The target is a nucleotide pyrophosphohydrolase.

Target sequence: MALQEIQKEIFKNKLARGFNTTDVGKEIILMTEELGELARAYKNSDKRQASEINNREDITDAIGDLMIYCIGLCEMLGINSEEVLNKIIENNKNRKHSGQI

Starting antibody Fv, numbered sequentially along VH and VL: VH: EVQLQESGPSLVKPSQTLSLTCSVTGDSITSDAWSWIRKFPGNKLEYMGYITSSGSTHYHPSLKSRISITRDTSKNQYYLQLNSVTTEDTATYYCASYYLDVWGAGTTVTVSS VL: DIVLTQSPATLSVTPGDSVSLSCRASQSIDMVLHWYQQKSHESPRLLIKYTKMLMSGIPSRFSGSGSGTDFTLSINSVETEDFGMYFCQQDFDKPWTFGGGTKLEIK

Co-folded model of the target and the binder:
């Protein structure tokens, strides 16, 4: 499934579940909470527990939820997520070529 | 700013293959998915299909045996090929972005003997 | 296939009137319904996506409402540039389909 198709499906799921699809400020606040959850999941991983599946699943779920928020925000703002990512990737290559700056 | 422009023949004979080109400027065609839509006489619109950024294709079921959407990334173009046309394929053909927020100007194709 | 039925087929009005255009889906499509304007000799222009999300650059006199099967495009105080065809479109389920259109014309 291409990222454009994923972006549409994410937003359709938000609509179906009655999640926020209209208030950009609220979505940013929810993303901030999710970043906090990721930070807490990482802090709770003890070095002795670093290989434990629970801690990895919590981190993976938080990363996934952040990606869902970011892509859903793209749809709310009329932004093509793949186009933006490709542009950023290409800009970074150009900076590396001229890059010693 | 992304701009789309259709090109191709305005007249095609029945049983022949209709071939159209969409030229994309202002963005790389590998950054998005791209659609073909047609408008029949009488203002009926039909979504024909799309090609994704990875090159996979999705077609309207009624066209699946006759349609092909391809691209040439070096020319920043994508193409419609519709085989075995009949007079019922007479329409204005549009290329458009996947989200249908950017459309080409359209090209009218008549299928006639 | 999801059939979108637009009514009326033609709507004749005087500039300054307020109007509503109907789109009815043959099954629920949640709010996954988009509105387009097409003027003579032009390509379609996306006005509203997801029932009520107004696209950038579209005048605030346009609005959308509805959910499920019944959807409305409203134009508050029609202006002369608003005359033309209006189409609804769904991409809730494949194949993606358009309504038959409403022609908005000067009386």
């Amino acid at each position: 499934m291409a990222l454009q198709e994923i972006q549409k499906e994410i937003f359709k799921n938000k609509l179906a579940r009655g999640f926020n699809t209209t208030d950009v400020g609220k979505e940013i606040i929810l993303m901030t909470e999710e970043l906090g959850e990721l930070a807490r999941a990482y802090k709770n991983s003890d070095k002795r527990q670093a290989s434990e599946i629970n801690n990895r699943e919590d981190i993976t779920d938080a990363i996934g939820d952040l990606m869902i928020y970011c892509i859903g925000l793209c749809e709310m703002l009329g932004i093509n997520s793949e186009e933006v990512l490709n542009k950023i990737i290409e800009n970074n290559k150009n900076r590396k070529h001229s890059g010693q700056i | 700013e992304v701009q789309l422009q259709e090109s191709g023949p305005s007249l095609v004979k029945p049983s022949q293959t209709l071939s159209l080109t969409c030229s994309v400027t202002g963005d790389s065609i590998t950054s998005d998915a791209w659609s073909w839509i047609r408008k029949f006489p009488g203002n009926k619109l039909e979504y024909m299909g799309y090609i994704t950024s990875s090159g996979s294709t999705h077609y309207h079921p009624s066209l699946k045996s006759r349609i092909s959407i391809t691209r040439d990334t070096s020319k920043n173009q994508y193409y419609l090929q519709l085989n075995s046309v009949t007079t019922e394929d007479t329409a204005t053909y549009y290329c458009a972005s996947y989200y249908l927020d950017v459309w080409g100007a359209g090209t009218t194709v008549t299928v006639s003997s | 296939d999801i059939v979108l039925t637009q009514s009326p087929a033609t709507l004749s009005v005087t500039p300054g009137d307020s109007v509503s255009l109907s789109c009815r889906a043959s099954q629920s499509i949640d709010m996954v319904l988009h509105w387009y304007q097409q003027k003579s000799h032009e390509s379609p222009r996306l006005l509203i996506k997801y029932t009520k999300m107004l696209m950038s650059g579209i005048p605030s006199r346009f609005s959308g409402s509805g959910s499920g099967t019944d959807f409305t495009l409203s134009i508050n105080s029609v202006e002369t540039e608003d005359f033309g065809m209006y189409f609804c479109q769904q991409d809730f389920d494949k194949p993606w389909t358009f309504g038959g259109g409403t022609k908005l014309e000067i009386k």

All structures and binding outcomes here are computed predictions, untested by experiment.

## Variant 1: VL 92

After substitution of VL phenylalanine 92 to tyrosine in CDR-L3, the binder is predicted to bind as before. Both residues hydrogen-bond to target Lys12 through their backbone, which probably explains why an added side-chain hydroxyl matters little. The starting sequence remains the working design.

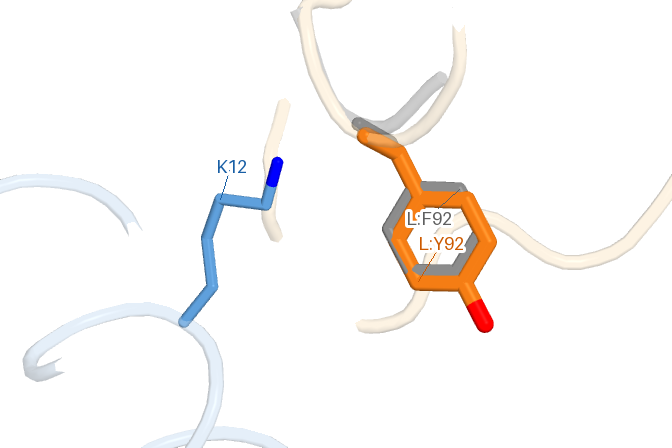
VL phenylalanine 92 to tyrosine beside target Lys12, with the old side chain gray, the new one orange and the target blue. Here and below, any dashes link polar atoms that lie close in one sampled model; the discussion ignores those that don't recur across predictions.

## Variant 2: VH 98

The predicted outcome for VH tyrosine 98 to glycine in CDR-H3, relative to the working design, is a large loss. The tyrosine lies against Gln4, Glu5 and Lys8 on a target helix, and the variant has no reliable bound structure. Glycine presumably removes this packing surface and may also loosen the loop.

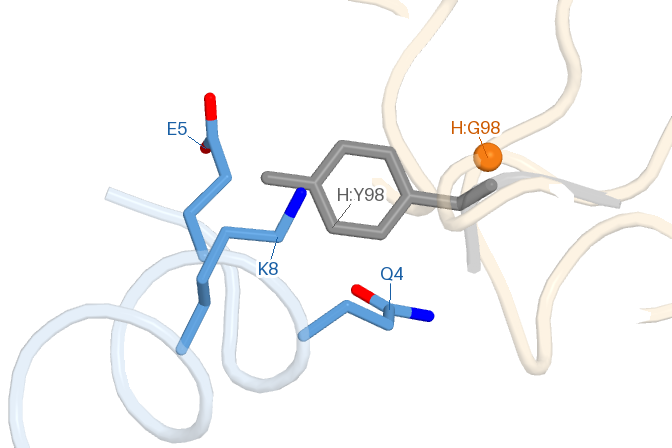
VH tyrosine 98 to glycine, overlaid on the earlier pose with target Gln4, Glu5 and Lys8.

## Variant 3: VH 100 and VL 93

Combining VH leucine 100 to arginine in CDR-H3 with VL aspartate 93 to threonine in CDR-L3 is predicted to strongly disfavor binding. Neither original residue touches the target consistently, yet the variant cannot be placed with confidence. The contacts do not explain the loss, and either substitution could be responsible.

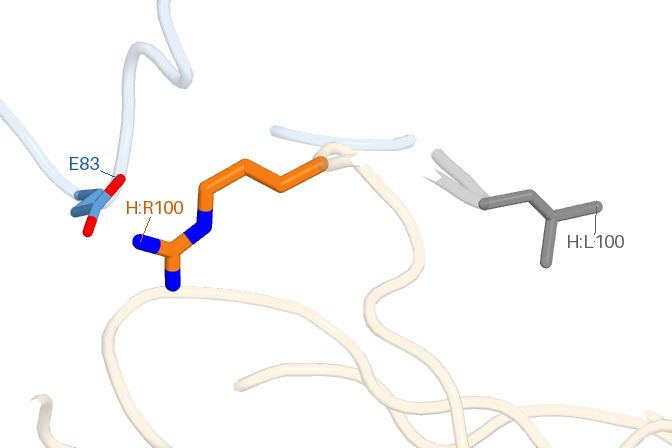
VH leucine 100 to arginine, overlaid on the earlier pose with target Glu83.

## Variant 4: VH 99

After VH tyrosine 99 to phenylalanine in CDR-H3, the binder is predicted to bind more tightly. The hydrogen bond to the backbone of target Gln4 disappears, but the ring still rests against target Gln4 and Asn80 and now reaches Gln7 and Lys8. VH Asp32 also gains a hydrogen bond to target Gln4. Removing the hydroxyl may free the ring to settle along the helix. This variant becomes the working design.

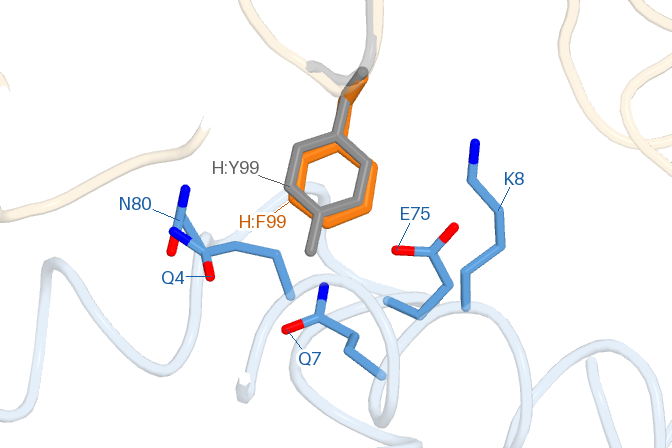
VH tyrosine 99 to phenylalanine among target Gln4, Gln7, Lys8, Glu75 and Asn80.

## Variant 5: VH 50

For VH tyrosine 50 to arginine in CDR-H2, the computed outcome is a large loss. The tyrosine both hydrogen-bonds to target Glu5 and packs against it, whereas arginine yields no dependable pose. Although arginine could in principle pair with glutamate, the result suggests that the ring's fit matters more here than complementary charge.

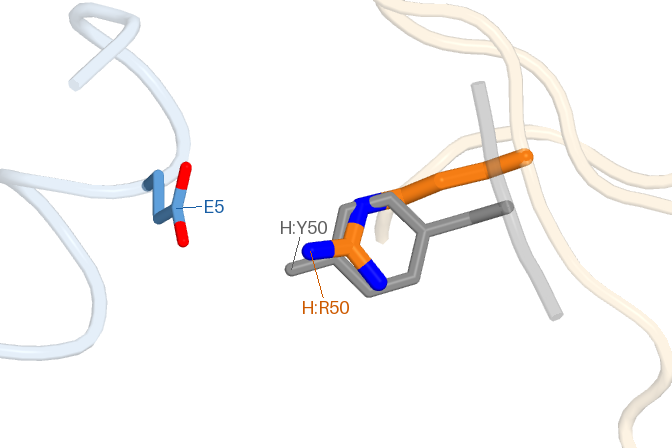
VH tyrosine 50 to arginine beside target Glu5.

## Variant 6: VH 98

Changing VH tyrosine 98 to isoleucine is expected to strongly disfavor binding. Without the ring that covers target Gln4, Glu5 and Lys8, the binder's placement is again uncertain. Taken with the glycine result, this suggests a need for a broad aromatic face that a branched hydrophobic side chain cannot supply.

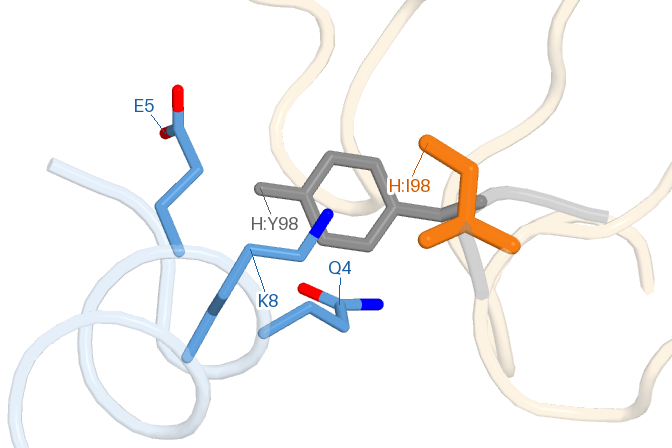
VH tyrosine 98 to isoleucine, overlaid on the earlier pose with target Gln4, Glu5 and Lys8.

## Variant 7: VH 32

After VH aspartate 32 to glutamine in CDR-H1, binding is predicted to tighten. Glutamine keeps the hydrogen bond to target Asn80 and gives up the one to Gln4. New backbone hydrogen bonds link VH Ser31 to target Asn86 and VH Ala33 to target Gln4, while VH His58 loses its bond to target Glu5. A neutral amide plausibly lets the loop sit more easily near the acidic target residues Glu82 and Glu83. The substitution is carried forward.

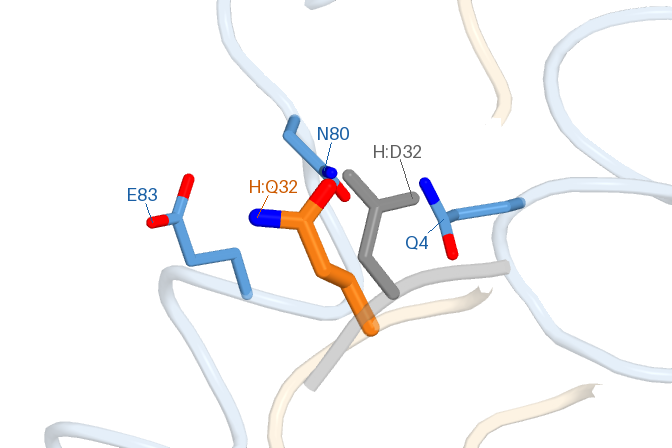
VH aspartate 32 to glutamine with target Gln4, Asn80 and Glu83.

## Variant 8: VH 33 and VL 50

The predicted outcome for VH alanine 33 to leucine in CDR-H1, together with VL tyrosine 50 to tryptophan in CDR-L2, is a gain. Leucine retains the backbone hydrogen bond to target Gln4 and adds packing against Ala2, Gln4 and Glu5. Tryptophan preserves the contacts with target Phe11, Leu15 and Glu75, including the Glu75 hydrogen bond, and its larger ring extends to Lys8 and Lys12.

Elsewhere, VH Gln32 now lies against target Glu83 and VL Met31 against target Leu15. VH Phe99 loses contact with target Lys8, and VL Lys49 loses a hydrogen bond to the target Glu75 backbone. Both larger side chains appear to fill available space, but their contributions cannot be separated. Both enter the working design.

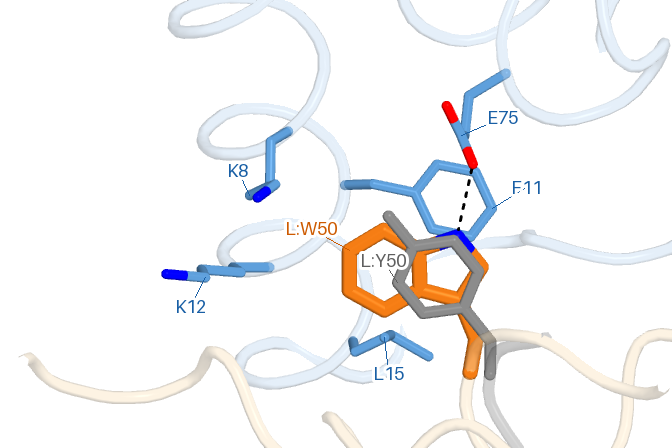
VL tyrosine 50 to tryptophan among target Lys8, Phe11, Lys12, Leu15 and Glu75.

## Variant 9: VH 53 and VL 91

Pairing VH serine 53 to threonine in CDR-H2 with VL aspartate 91 to arginine in CDR-L3 is modelled as strongly disfavoring binding. The serine hydrogen-bonds to target Glu82, while the aspartate forms a salt bridge with target Lys8 and a backbone hydrogen bond to Lys12. No trustworthy complex emerges for the variant. Charge reversal beside these lysines is the likelier cause, although the threonine may contribute.

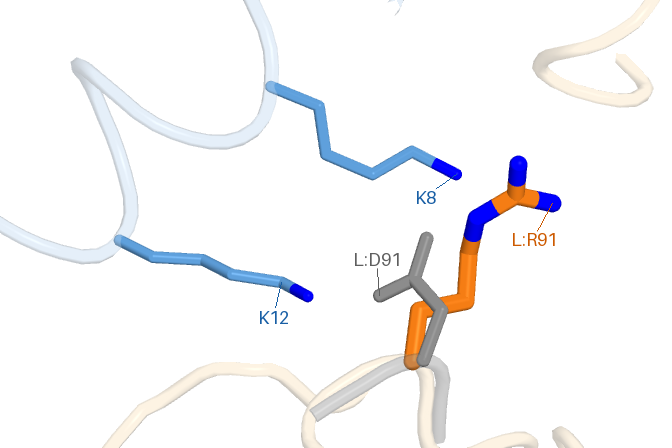
VL aspartate 91 to arginine, overlaid on the earlier pose with target Lys8 and Lys12.

## Variant 10: VH 33

After VH leucine 33 to tyrosine, the binder is expected to bind much more loosely. Tyrosine still touches target Ala2, Gln4 and Glu5 but lacks the backbone hydrogen bond to Gln4. VH Tyr50 and Tyr98 both stop packing against target Glu5, although VH Phe99 regains target Lys8. The bulky ring seems to disturb its neighbors' fit.

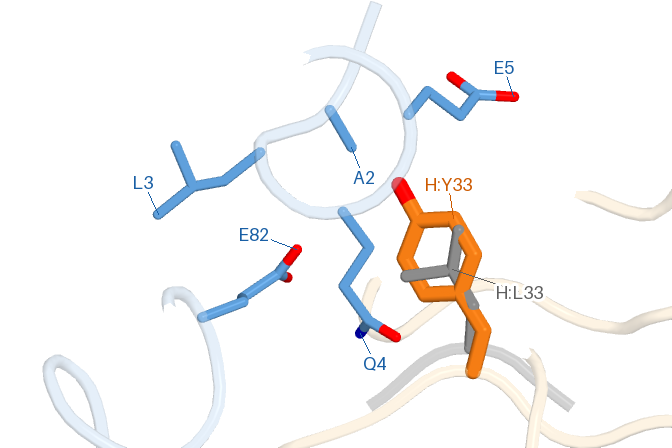
VH leucine 33 to tyrosine with target Ala2, Leu3, Gln4, Glu5 and Glu82.

## Variant 11: VH 31

For VH serine 31 to glycine in CDR-H1, the predicted outcome is essentially no change. The hydrogen bond to target Asn86 uses the backbone and survives removal of the side chain. VH Asp27 gains a salt bridge with target Lys87 while VH Gln32 loses a hydrogen bond to target Glu83, and these may offset each other. The working design keeps serine.

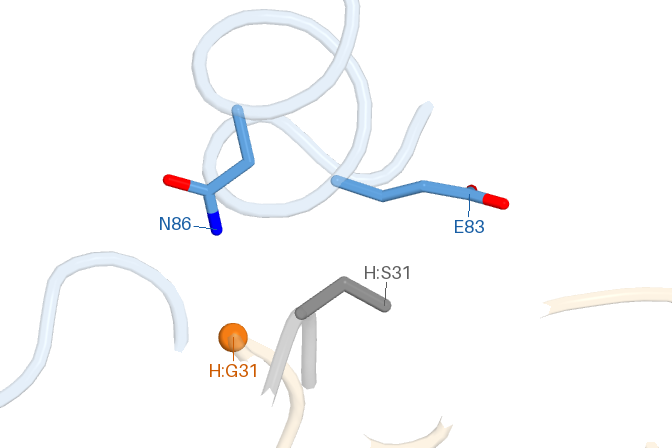
VH serine 31 to glycine with target Glu83 and Asn86.

## Variant 12: VH 33

Changing VH leucine 33 to histidine is predicted to weigh heavily against binding. Histidine keeps the contacts with target Gln4 and adds a hydrogen bond there, but no longer covers Ala2 or Glu5. VH Tyr98 also loses target Glu5 and VH Gln32 loses target Glu83, while VH Phe99 regains target Lys8. The extra polar bond apparently cannot replace leucine's broader packing.

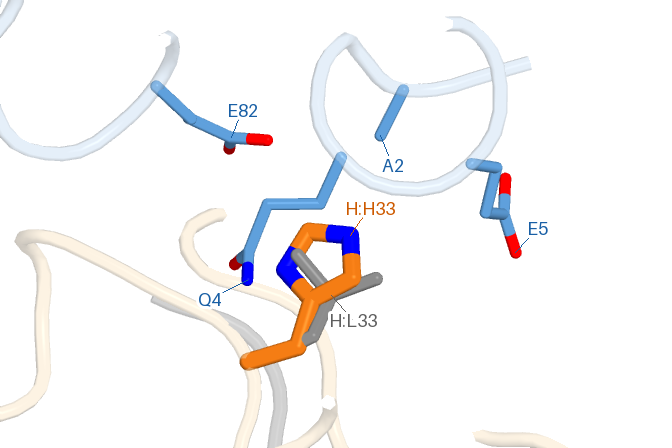
VH leucine 33 to histidine with target Ala2, Gln4, Glu5 and Glu82.

## Variant 13: VL 30

After VL aspartate 30 to isoleucine in CDR-L1, binding is expected to be much weaker. The aspartate only grazes target Ala16, and isoleucine makes no consistent contact. On the other chain, VH Gln32 loses its hydrogen bond and packing with target Glu83. The local contacts do not account for so large an effect.

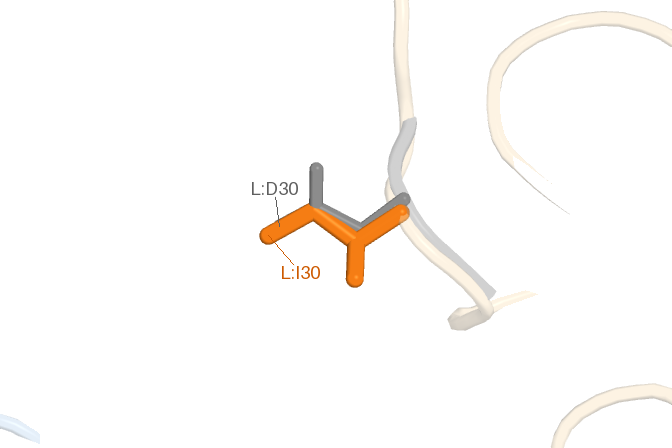
VL aspartate 30 to isoleucine, with the earlier binder overlaid on the new pose and no target residue near enough to draw.

## Variant 14: VH 33 and VH 99

The computed outcome for VH leucine 33 to phenylalanine with VH phenylalanine 99 to histidine is a large loss. VH Phe33 retains leucine's contacts, but VH His99 trades packing against target Gln4, Gln7 and Asn80 for a hydrogen bond to Gln4. VH Tyr98 gains a hydrogen bond to target Lys8, while VH Gln32 loses target Glu83 and VH Tyr50 no longer packs against target Glu5. Neither substitution is isolated, although every ring tried at VH 33 coincides with reduced packing around target Glu5.

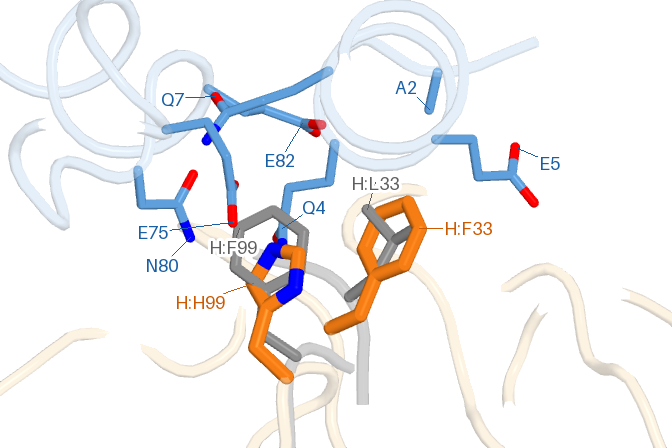
VH leucine 33 to phenylalanine and VH phenylalanine 99 to histidine with target Ala2, Gln4, Glu5, Gln7, Glu75, Asn80 and Glu82.

## Variant 15: VL 32 and VL 52

Together, VL valine 32 to isoleucine in CDR-L1 and VL lysine 52 to histidine in CDR-L2 have a neutral influence on predicted binding. Isoleucine meets target Lys12 as valine does, and histidine rests against target loop residue Thr22, which lysine only brushes. Both positions appear tolerant of these changes, and neither substitution is retained.

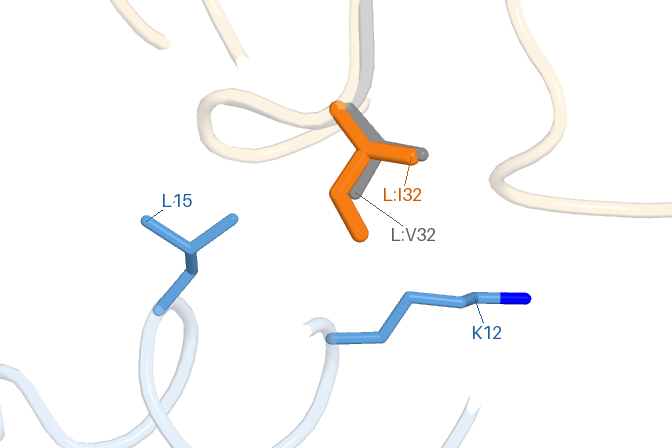
VL valine 32 to isoleucine with target Lys12 and Leu15.

## Variant 16: VL 91

After VL aspartate 91 to isoleucine, the binder is predicted to bind far more loosely. Isoleucine cannot reproduce the salt bridge with target Lys8, and the variant has no well-defined pose. A neutral replacement is thus enough to cause a large predicted loss, which fits the arginine result and suggests that the negative charge itself matters.

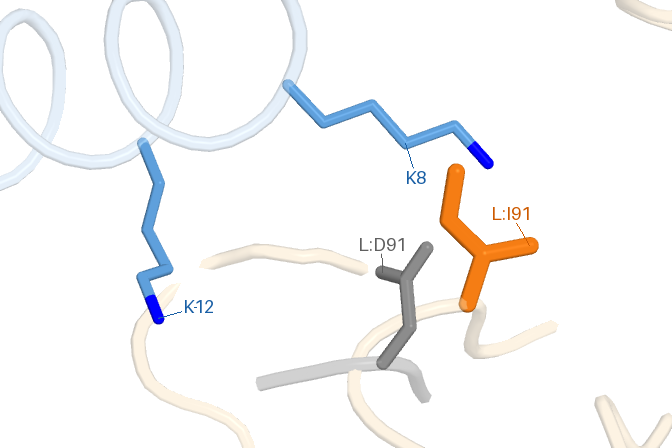
VL aspartate 91 to isoleucine with target Lys8 and Lys12.

## Final design and target preferences

The best design overall is variant 8: VH: EVQLQESGPSLVKPSQTLSLTCSVTGDSITSQLWSWIRKFPGNKLEYMGYITSSGSTHYHPSLKSRISITRDTSKNQYYLQLNSVTTEDTATYYCASYFLDVWGAGTTVTVSS VL: DIVLTQSPATLSVTPGDSVSLSCRASQSIDMVLHWYQQKSHESPRLLIKWTKMLMSGIPSRFSGSGSGTDFTLSINSVETEDFGMYFCQQDFDKPWTFGGGTKLEIK

It carries VH aspartate 32 to glutamine, VH alanine 33 to leucine, VH tyrosine 99 to phenylalanine and VL tyrosine 50 to tryptophan. Its predicted binding is far better than that of the starting design, and its interface is modelled with moderate confidence.

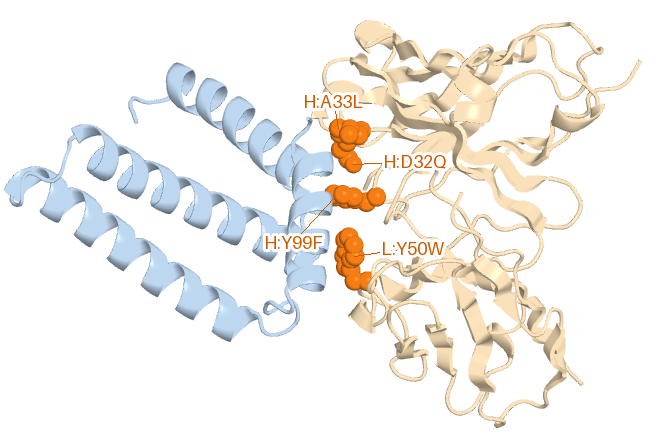
The final complex, with the target pale blue, the binder pale orange and side chains that differ from the start as orange spheres.

The predictions favor aromatic packing along the target helix from Gln4 to Leu15, supplied by tyrosine at VH 50 and VH 98, phenylalanine at VH 99 and tryptophan at VL 50. They also favor leucine at VH 33 against target Ala2, Gln4 and Glu5, although the leucine and tryptophan show their gain only as a pair. The preferred polar partners are aspartate at VL 91, opposite target Lys8, and neutral glutamine at VH 32, beside target Asn80 and Glu83. VH 31 and VL 92 bond through their backbones and tolerate the substitutions tried.

The predictions disfavor removing the rings at VH 50 or VH 98, adding a ring at VH 33, and replacing the acid at VL 91. Exchanging broad packing for a hydrogen bond to target Gln4 also fares poorly. Even residues with little direct contact, such as VL Asp30, cannot be assumed free to change.